# Designing a minibinder against a SocA-like antitoxin

The target is the Antitoxin SocA-like Panacea domain-containing protein.

Target sequence: MAYDARSVANELVRIAGAKGRTLTNMQLQKLVYIAHGYSLAILQKPLIKQIVEAWRYGPVVPDLYHALRQYGNGVVNSPINILPAEELSETDKALLASVESAYGRFTGPQLSTMTHREGTPWREVYRPNAFFNNDVIPDSLIKEHYVRLLNERAGIVPA

Starting binder: MDEIEKILKKAVKDIKSSKKDGKKLLKKLFKDIVKKYEGSSYKSSSNDKKRDVLYLELDGKIFFIRLQENEDNLSLIIYRFNNLIEKFSFAAT

A model of the two together, with the target as the first chain:
Amino acid sequence: MAYDARSVANELVRIAGAKGRTLTNMQLQKLVYIAHGYSLAILQKPLIKQIVEAWRYGPVVPDLYHALRQYGNGVVNSPINILPAEELSETDKALLASVESAYGRFTGPQLSTMTHREGTPWREVYRPNAFFNNDVIPDSLIKEHYVRLLNERAGIVPA
Amino acid sequence: MDEIEKILKKAVKDIKSSKKDGKKLLKKLFKDIVKKYEGSSYKSSSNDKKRDVLYLELDGKIFFIRLQENEDNLSLIIYRFNNLIEKFSFAAT
């Protein structure tokens, strides 16, 4: 089942908060996108309902971008209101906890760079000479990238 | 190696040697794991009934174990988040 991107963002804030950590607007934007990618690759389903667009500085979920504008480049310290409220499955919460653990330590700009550099779904869609920078990044392309990323890391055993 | 990886490798080895219905045996194993290990859960993907995912937390590590069935092939895929740890593929029964 896919969720509103704002519900996913709220869960990430809750997970970080339980550890005594905060997340900025930009961190949330990118963590939601990254989580969506891993959901496609690992769970074989979309995590968010909304589309992802290729903007100048990386992939964006426009509905989430607008919901978070009030925080500028600051910390998101209160839940986004969503009606009706959504209950994420335990498996989806586990995925989000894993994403926060692995990627929540990076700054927003670092996460932005990871998602809009060479070889990313954004780079394949983004047209720098177009008048409008909002082409849709299809889920199939996002899935292919995160499947490839997981396969490239196969066989690595942590010390 | 992690205990869960050892359990899964043994199960795959036993299934290959027995040539029994591997999918049924792996699903039973997933249910047994949930009963044995506190903090784990097994839920079939509700968006695609052909794919089952076991979520397991053991010693502070989170694993996703996916059972994937293609035409005549069955795969057990083990992720310790953001990397594929192990993939076993064998003929579906």

All structures and outcomes here come from computation, not from an assay.

## Variant 1

Problem: In the starting binder, the first parent, Ser45 has no steady partner and Tyr55 rests on target Ala94. How do S45Y and Y55L affect the bound state?

Solution: It is predicted to be destabilised, so the parent stays. No reliable placement emerges, and neither swap can be blamed alone.

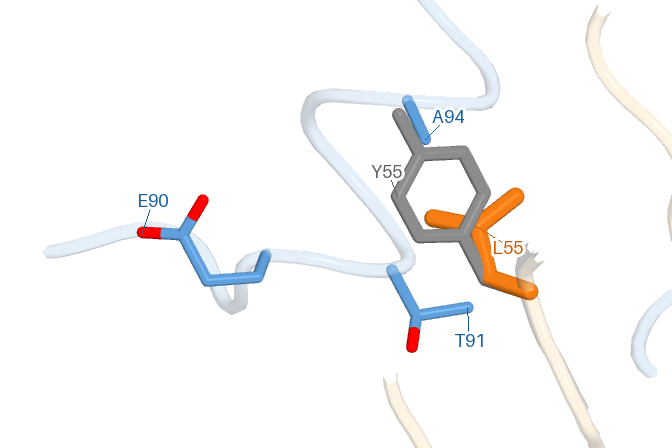
Y55L laid onto the parent's pose near target Glu90, Thr91 and Ala94, with the old side chain gray, the new orange and target residues blue. Throughout, dashed lines are the polar contacts of just the one model drawn; a bond that most other predictions lack is treated as absent in the text.

## Variant 2

Problem: Binder Asn47 grazes target Met1 and Lys45, Phe81 occupies a patch of target Tyr38, Ser98, Val99, Ala102 and Tyr103, and Asn83 meets target Arg153. Are N47Q, F81H and N83Q together affinity-enhancing or affinity-reducing?

Solution: They are expected to be strongly enhancing, and this variant becomes the parent. The binder shifts: Gln47 has no steady partner, His81 brushes target Ile42 and Ser98, and Gln83 brushes target Leu150. Binder Ser41 gains a hydrogen bond to target Thr91 and Leu84 reaches target Ile156, while Tyr79 leaves target Leu150. The benefit may come from this repositioning, but no single swap can be credited.

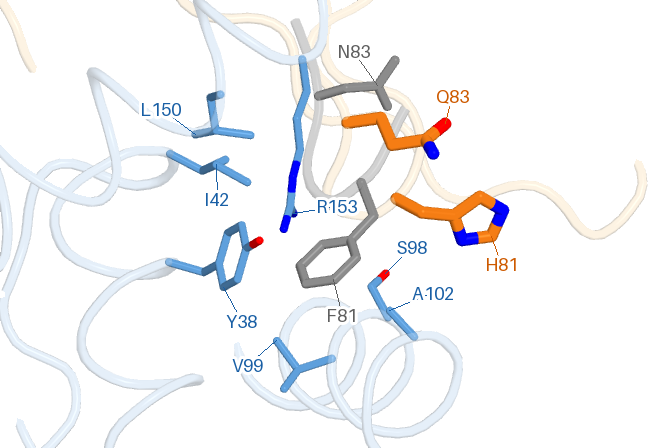
F81H and N83Q near target Tyr38, Ile42, Ser98, Leu150 and Arg153.

## Variant 3

Problem: Binder Ile62, on strand 3, lies against target Ala94. Would I62T disrupt binding?

Solution: Yes, severe disruption is predicted, and Ile62 stays. Threonine only skims target Ala94 and Ser98, probably being too small and polar to cover this helix face.

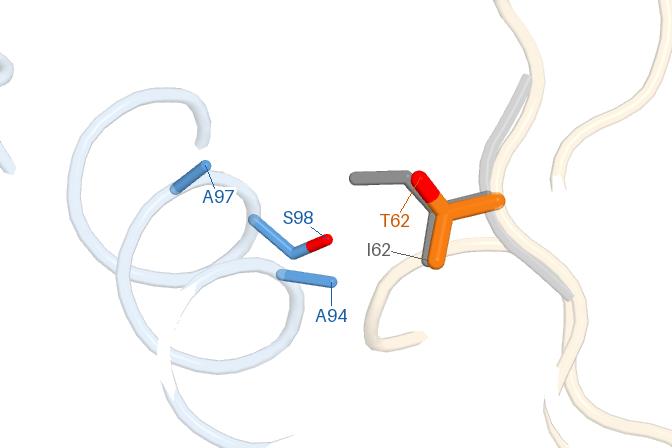
I62T beside target Ala94, Ala97 and Ser98.

## Variant 4

Problem: Binder Leu84, on strand 5, nestles among target Leu150, Ala154 and Ile156. Does L84V make a weaker binder?

Solution: Yes, a far weaker one is predicted, so Leu84 stays. The complex cannot be modelled confidently. Valine is also hydrophobic but may be too short to reach this cluster.

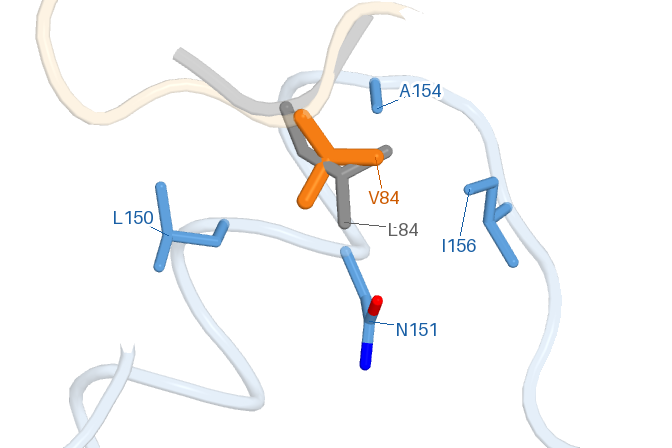
L84V on the parent's pose near target Leu150, Ala154 and Ile156.

## Variant 5

Problem: Binder Ala92, in a loop near the chain's end, makes no lasting target contact. Predict the effect of A92S on complex formation.

Solution: It is predicted to be essentially unaffected, and the parent is kept. Serine also finds no partner, which likely explains the indifference.

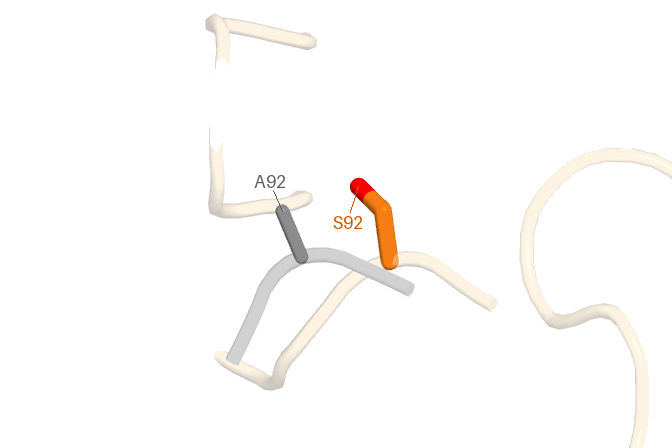
A92S, with no target residue close enough to draw.

## Variant 6

Problem: Binder Tyr55 covers target Glu90, Thr91 and Ala94, and Asn82 touches target Tyr38. Binder Phe64 sits among target Ile42, Leu43, Thr91, Ala94 and Leu95. What do Y55S, F64S and N82Y do to affinity?

Solution: They sharply lower predicted affinity and are dropped. No dependable arrangement is found. Replacing two aromatic rings with serines plausibly strips away nonpolar packing, though N82Y may contribute.

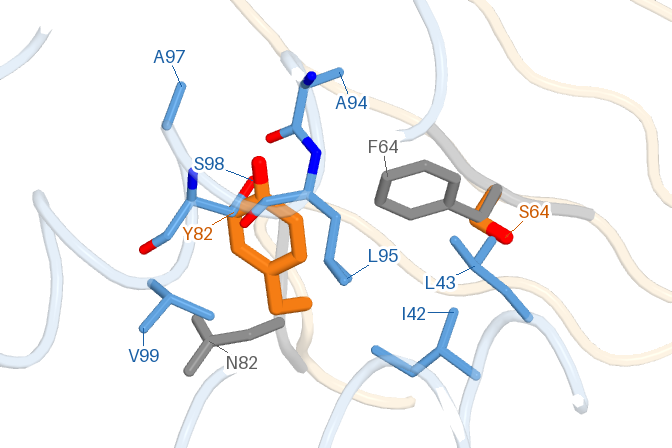
N82Y and F64S on the parent's pose near target Ile42, Leu43, Leu95 and Ser98.

## Variant 7

Problem: The binder's loop residue His81 lightly touches target Ile42 and Ser98. How would you characterise the impact of H81Y on the bound state?

Solution: The modelled bound state is greatly destabilised, so His81 stays. The new contacts are uncertain, but the larger ring may not fit the shifted interface.

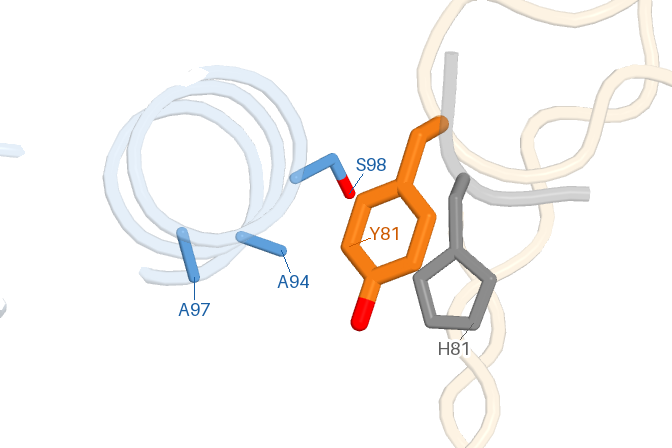
H81Y on the parent's pose near target Ala94, Ala97 and Ser98.

## Variant 8

Problem: Binder Arg66, on strand 3, leans on the target's loop residue Gln44. Should R66F enhance or reduce affinity?

Solution: A large reduction is expected, and Arg66 is retained. The variant has no clear docking position. A rigid, nonpolar ring probably suits the glutamine less than a flexible hydrogen-bond donor does.

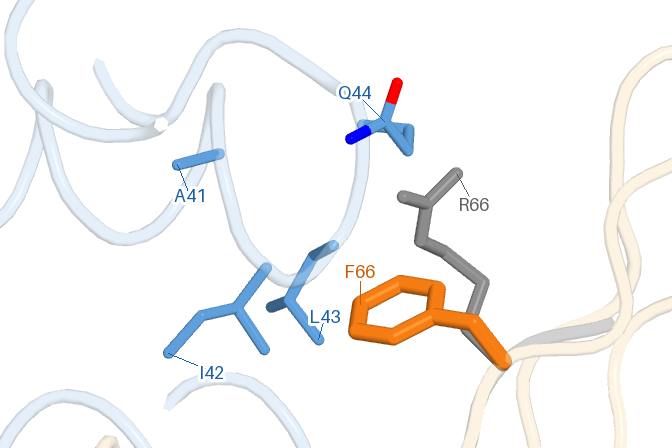
R66F on the parent's pose near target Ile42, Leu43 and Gln44.

## Variant 9

Problem: From strand 3, binder Phe64 fills the pocket of target Ile42, Leu43, Thr91, Ala94 and Leu95. Would F64W disrupt binding?

Solution: Yes, predicted binding suffers badly, and Phe64 stays. No convincing complex forms in the model, perhaps because tryptophan is too bulky for the pocket.

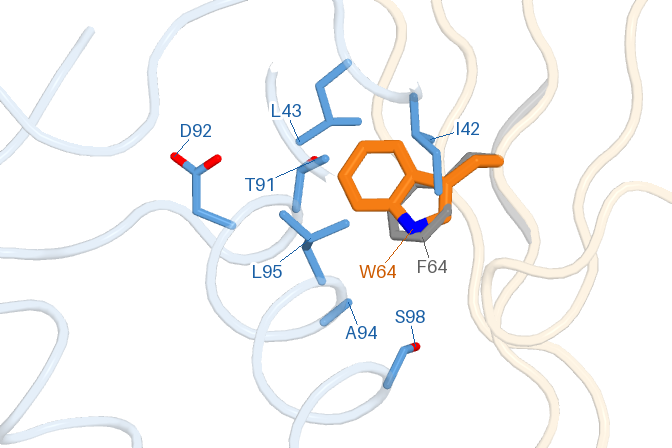
F64W on the parent's pose near target Ile42, Leu43, Thr91 and Leu95.

## Variant 10

Problem: Binder Tyr55 contacts target Glu90, Thr91 and Ala94, His81 skims target Ile42 and Ser98, and Leu84 meets the target's Leu150 cluster. Do Y55K, H81T and L84F weaken binding?

Solution: Yes, computed binding is much weaker, and all are discarded. The binder's placement is unresolved. Phenylalanine might crowd the cluster, but the swaps' effects cannot be separated.

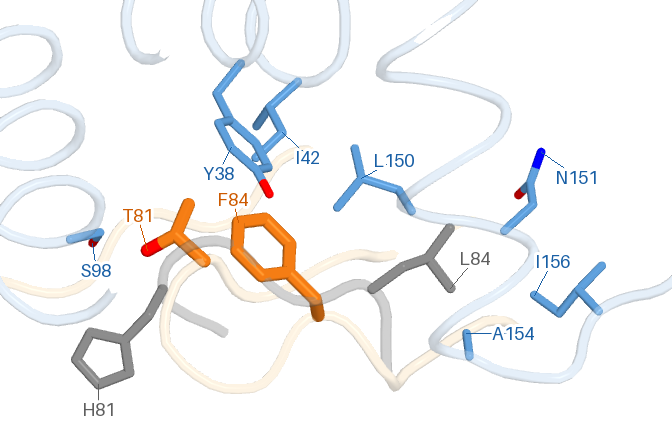
L84F and H81T on the parent's pose near target Ile42, Ser98, Leu150 and Ile156.

## Variant 11

Problem: Binder Tyr55 and Ile62 lie on the target helix around Ala94, and Arg66 meets target Gln44. Predict how Y55Q, I62P and R66I affect complex formation.

Solution: It is predicted to be heavily disfavoured, so the parent stands. The binder docks differently: Gln55 hydrogen-bonds to the backbone of target Asp139, Pro62 meets target Ser140, and Ile66 grazes target Asn134 and Val136. Proline may distort strand 3, although the other swaps also remove interface side chains.

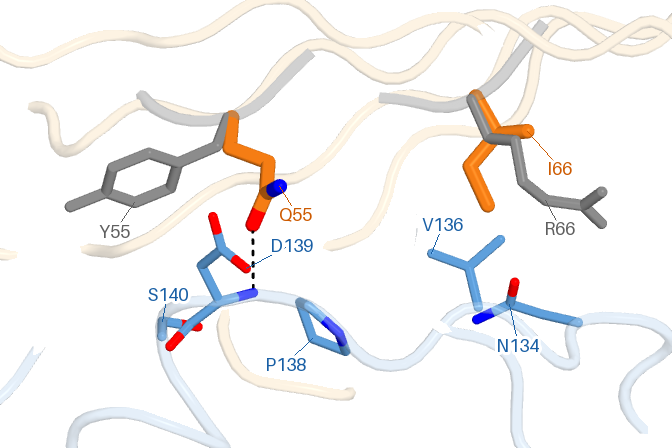
Y55Q and R66I near target Asn134, Val136 and Asp139, with the parent laid onto the new pose.

## Variant 12

Problem: The binder's loop residue Asn82 rests against target Tyr38. What does N82I do to affinity?

Solution: It raises predicted affinity, giving a new parent. Ile82 engages target Tyr38, Ile42, Ser98, Val99, Ala102 and Tyr103, largely the patch that binder Phe81 once held. This mostly nonpolar surface likely prefers a hydrocarbon to an amide. Hydrogen bonds also appear from binder Arg66 to target Gln44 and from binder His81 to target Ser98.

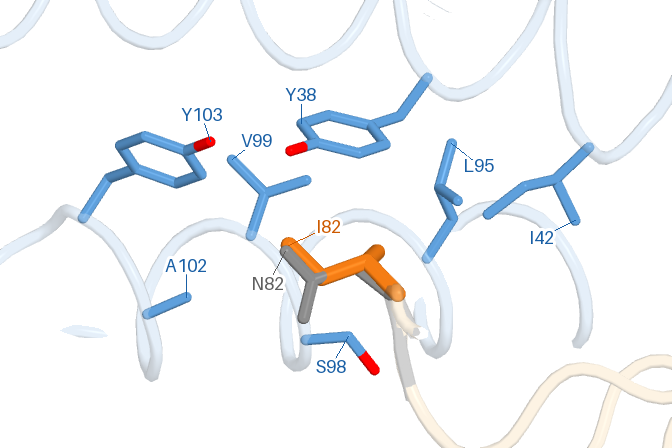
N82I among target Tyr38, Ile42, Val99, Ala102 and Tyr103.

## Variant 13

Problem: Binder Phe64 still occupies the pocket lined by target Ile42, Leu43 and Leu95. What does F64M mean for the bound state?

Solution: Marked destabilisation is predicted, and Phe64 remains. No trustworthy geometry emerges. Since flexible methionine and bulky tryptophan both fare poorly, the pocket seems to demand a particular shape as well as hydrophobicity.

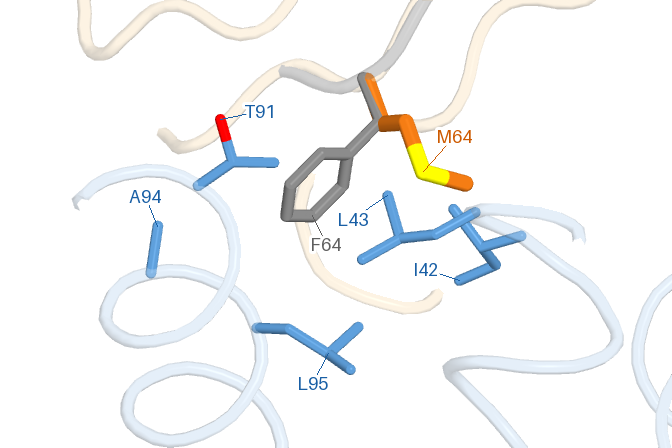
F64M on the parent's pose near target Ile42, Leu43, Ala94 and Leu95.

## Variant 14

Problem: Binder Tyr55, on strand 2, spans target Glu90, Thr91 and Ala94. Is Y55V affinity-enhancing or affinity-reducing?

Solution: It is expected to be neither, so Tyr55 stays. Val55 touches target Thr91, which binder Ser41 and Phe64 release, and binder Arg66 moves its hydrogen bond from target Gln44 to the backbone of target Ile42. The ring appears dispensable, so its loss alone may not explain the earlier setbacks involving this position.

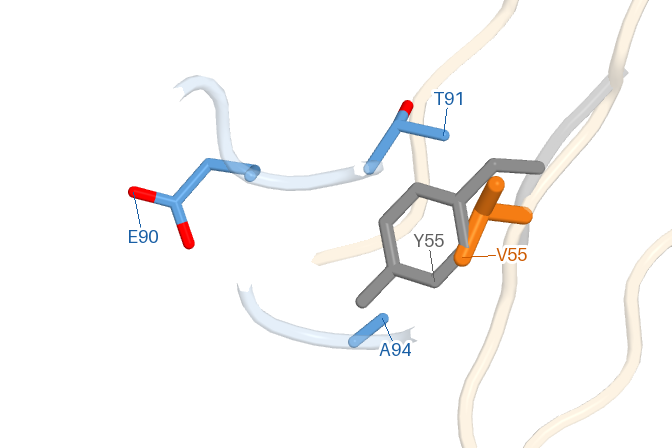
Y55V beside target Glu90, Thr91 and Ala94.

## Variant 15

Problem: Binder Lys50 brushes target Gln44, Tyr79 bridges target Ile42 and Leu150, and Ile82 fills the target's Tyr38 patch. Would K50L, Y79W and I82Q disrupt binding?

Solution: Yes, drastically in the prediction, and none is kept. The binder cannot be placed reliably. Returning an amide to the nonpolar patch is a plausible cause, as is tryptophan's bulk, but neither is tested alone.

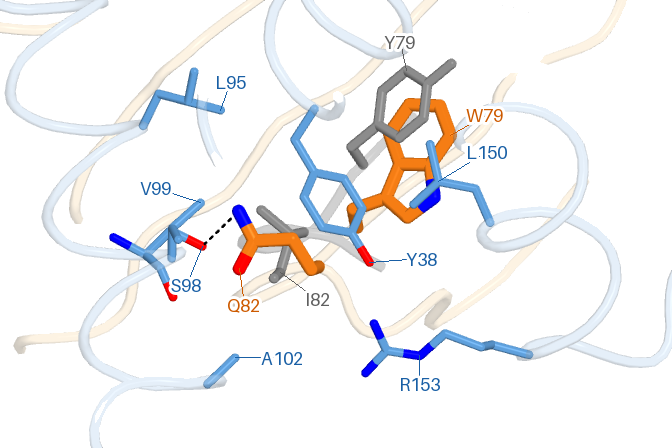
I82Q and Y79W near target Tyr38, Val99, Ala102 and Leu150.

## Variant 16

Problem: The binder's loop residues Tyr42 and Ser44 have no regular target partners. Do Y42E and S44R make a weaker binder?

Solution: No, a stronger one is predicted, and both swaps are kept. Arg44 forms a salt bridge with target Glu90, while Glu42 finds no steady partner. Binder His81 settles against target Ser98 and Lys87 against target Ile156, though Ser41 loses its hydrogen bond to target Thr91. The charge pairing plausibly helps, but neither swap is isolated.

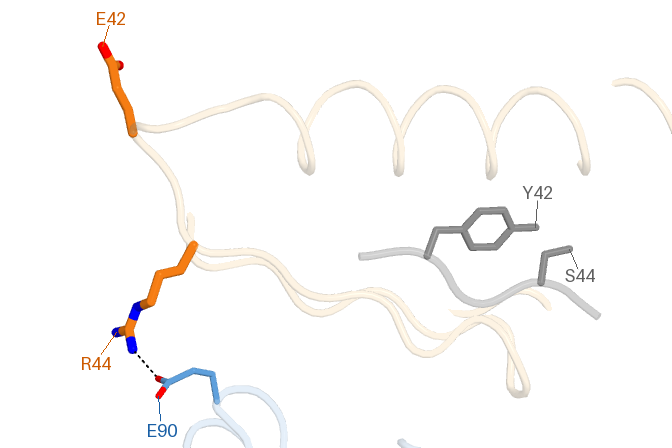
S44R and Y42E with target Glu90, the parent laid onto the new pose.

## What the target wants

The best design is variant 16, which carries Y42E, S44R, N47Q, F81H, N82I and N83Q and is predicted to bind far better than the start.

Final binder: MDEIEKILKKAVKDIKSSKKDGKKLLKKLFKDIVKKYEGSSEKRSSQDKKRDVLYLELDGKIFFIRLQENEDNLSLIIYRHIQLIEKFSFAAT

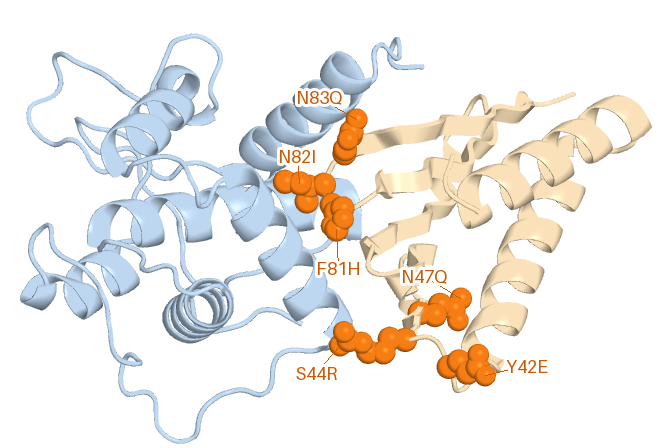
The final complex, with the target pale blue, the binder pale orange and side chains that differ from the start as orange spheres.

The predictions favour closely fitted hydrophobic anchors on the binder: phenylalanine at 64 against target Ile42, Leu43 and Leu95, isoleucine at 62 over target Ala94, isoleucine at 82 in the target's Tyr38 patch, and leucine at 84 against target Leu150, Ala154 and Ile156.

Around these, they favour polar partners: binder His81 for target Ser98, binder Arg66 for target Gln44 and, less certainly, binder Arg44 for target Glu90. Binder position 55 accepts tyrosine or valine, and 92 accepts alanine or serine.

They disfavour shortening Leu84, making Ile62 smaller and polar, exchanging Phe64 even for methionine or tryptophan, and placing tyrosine at 81 or phenylalanine at 66.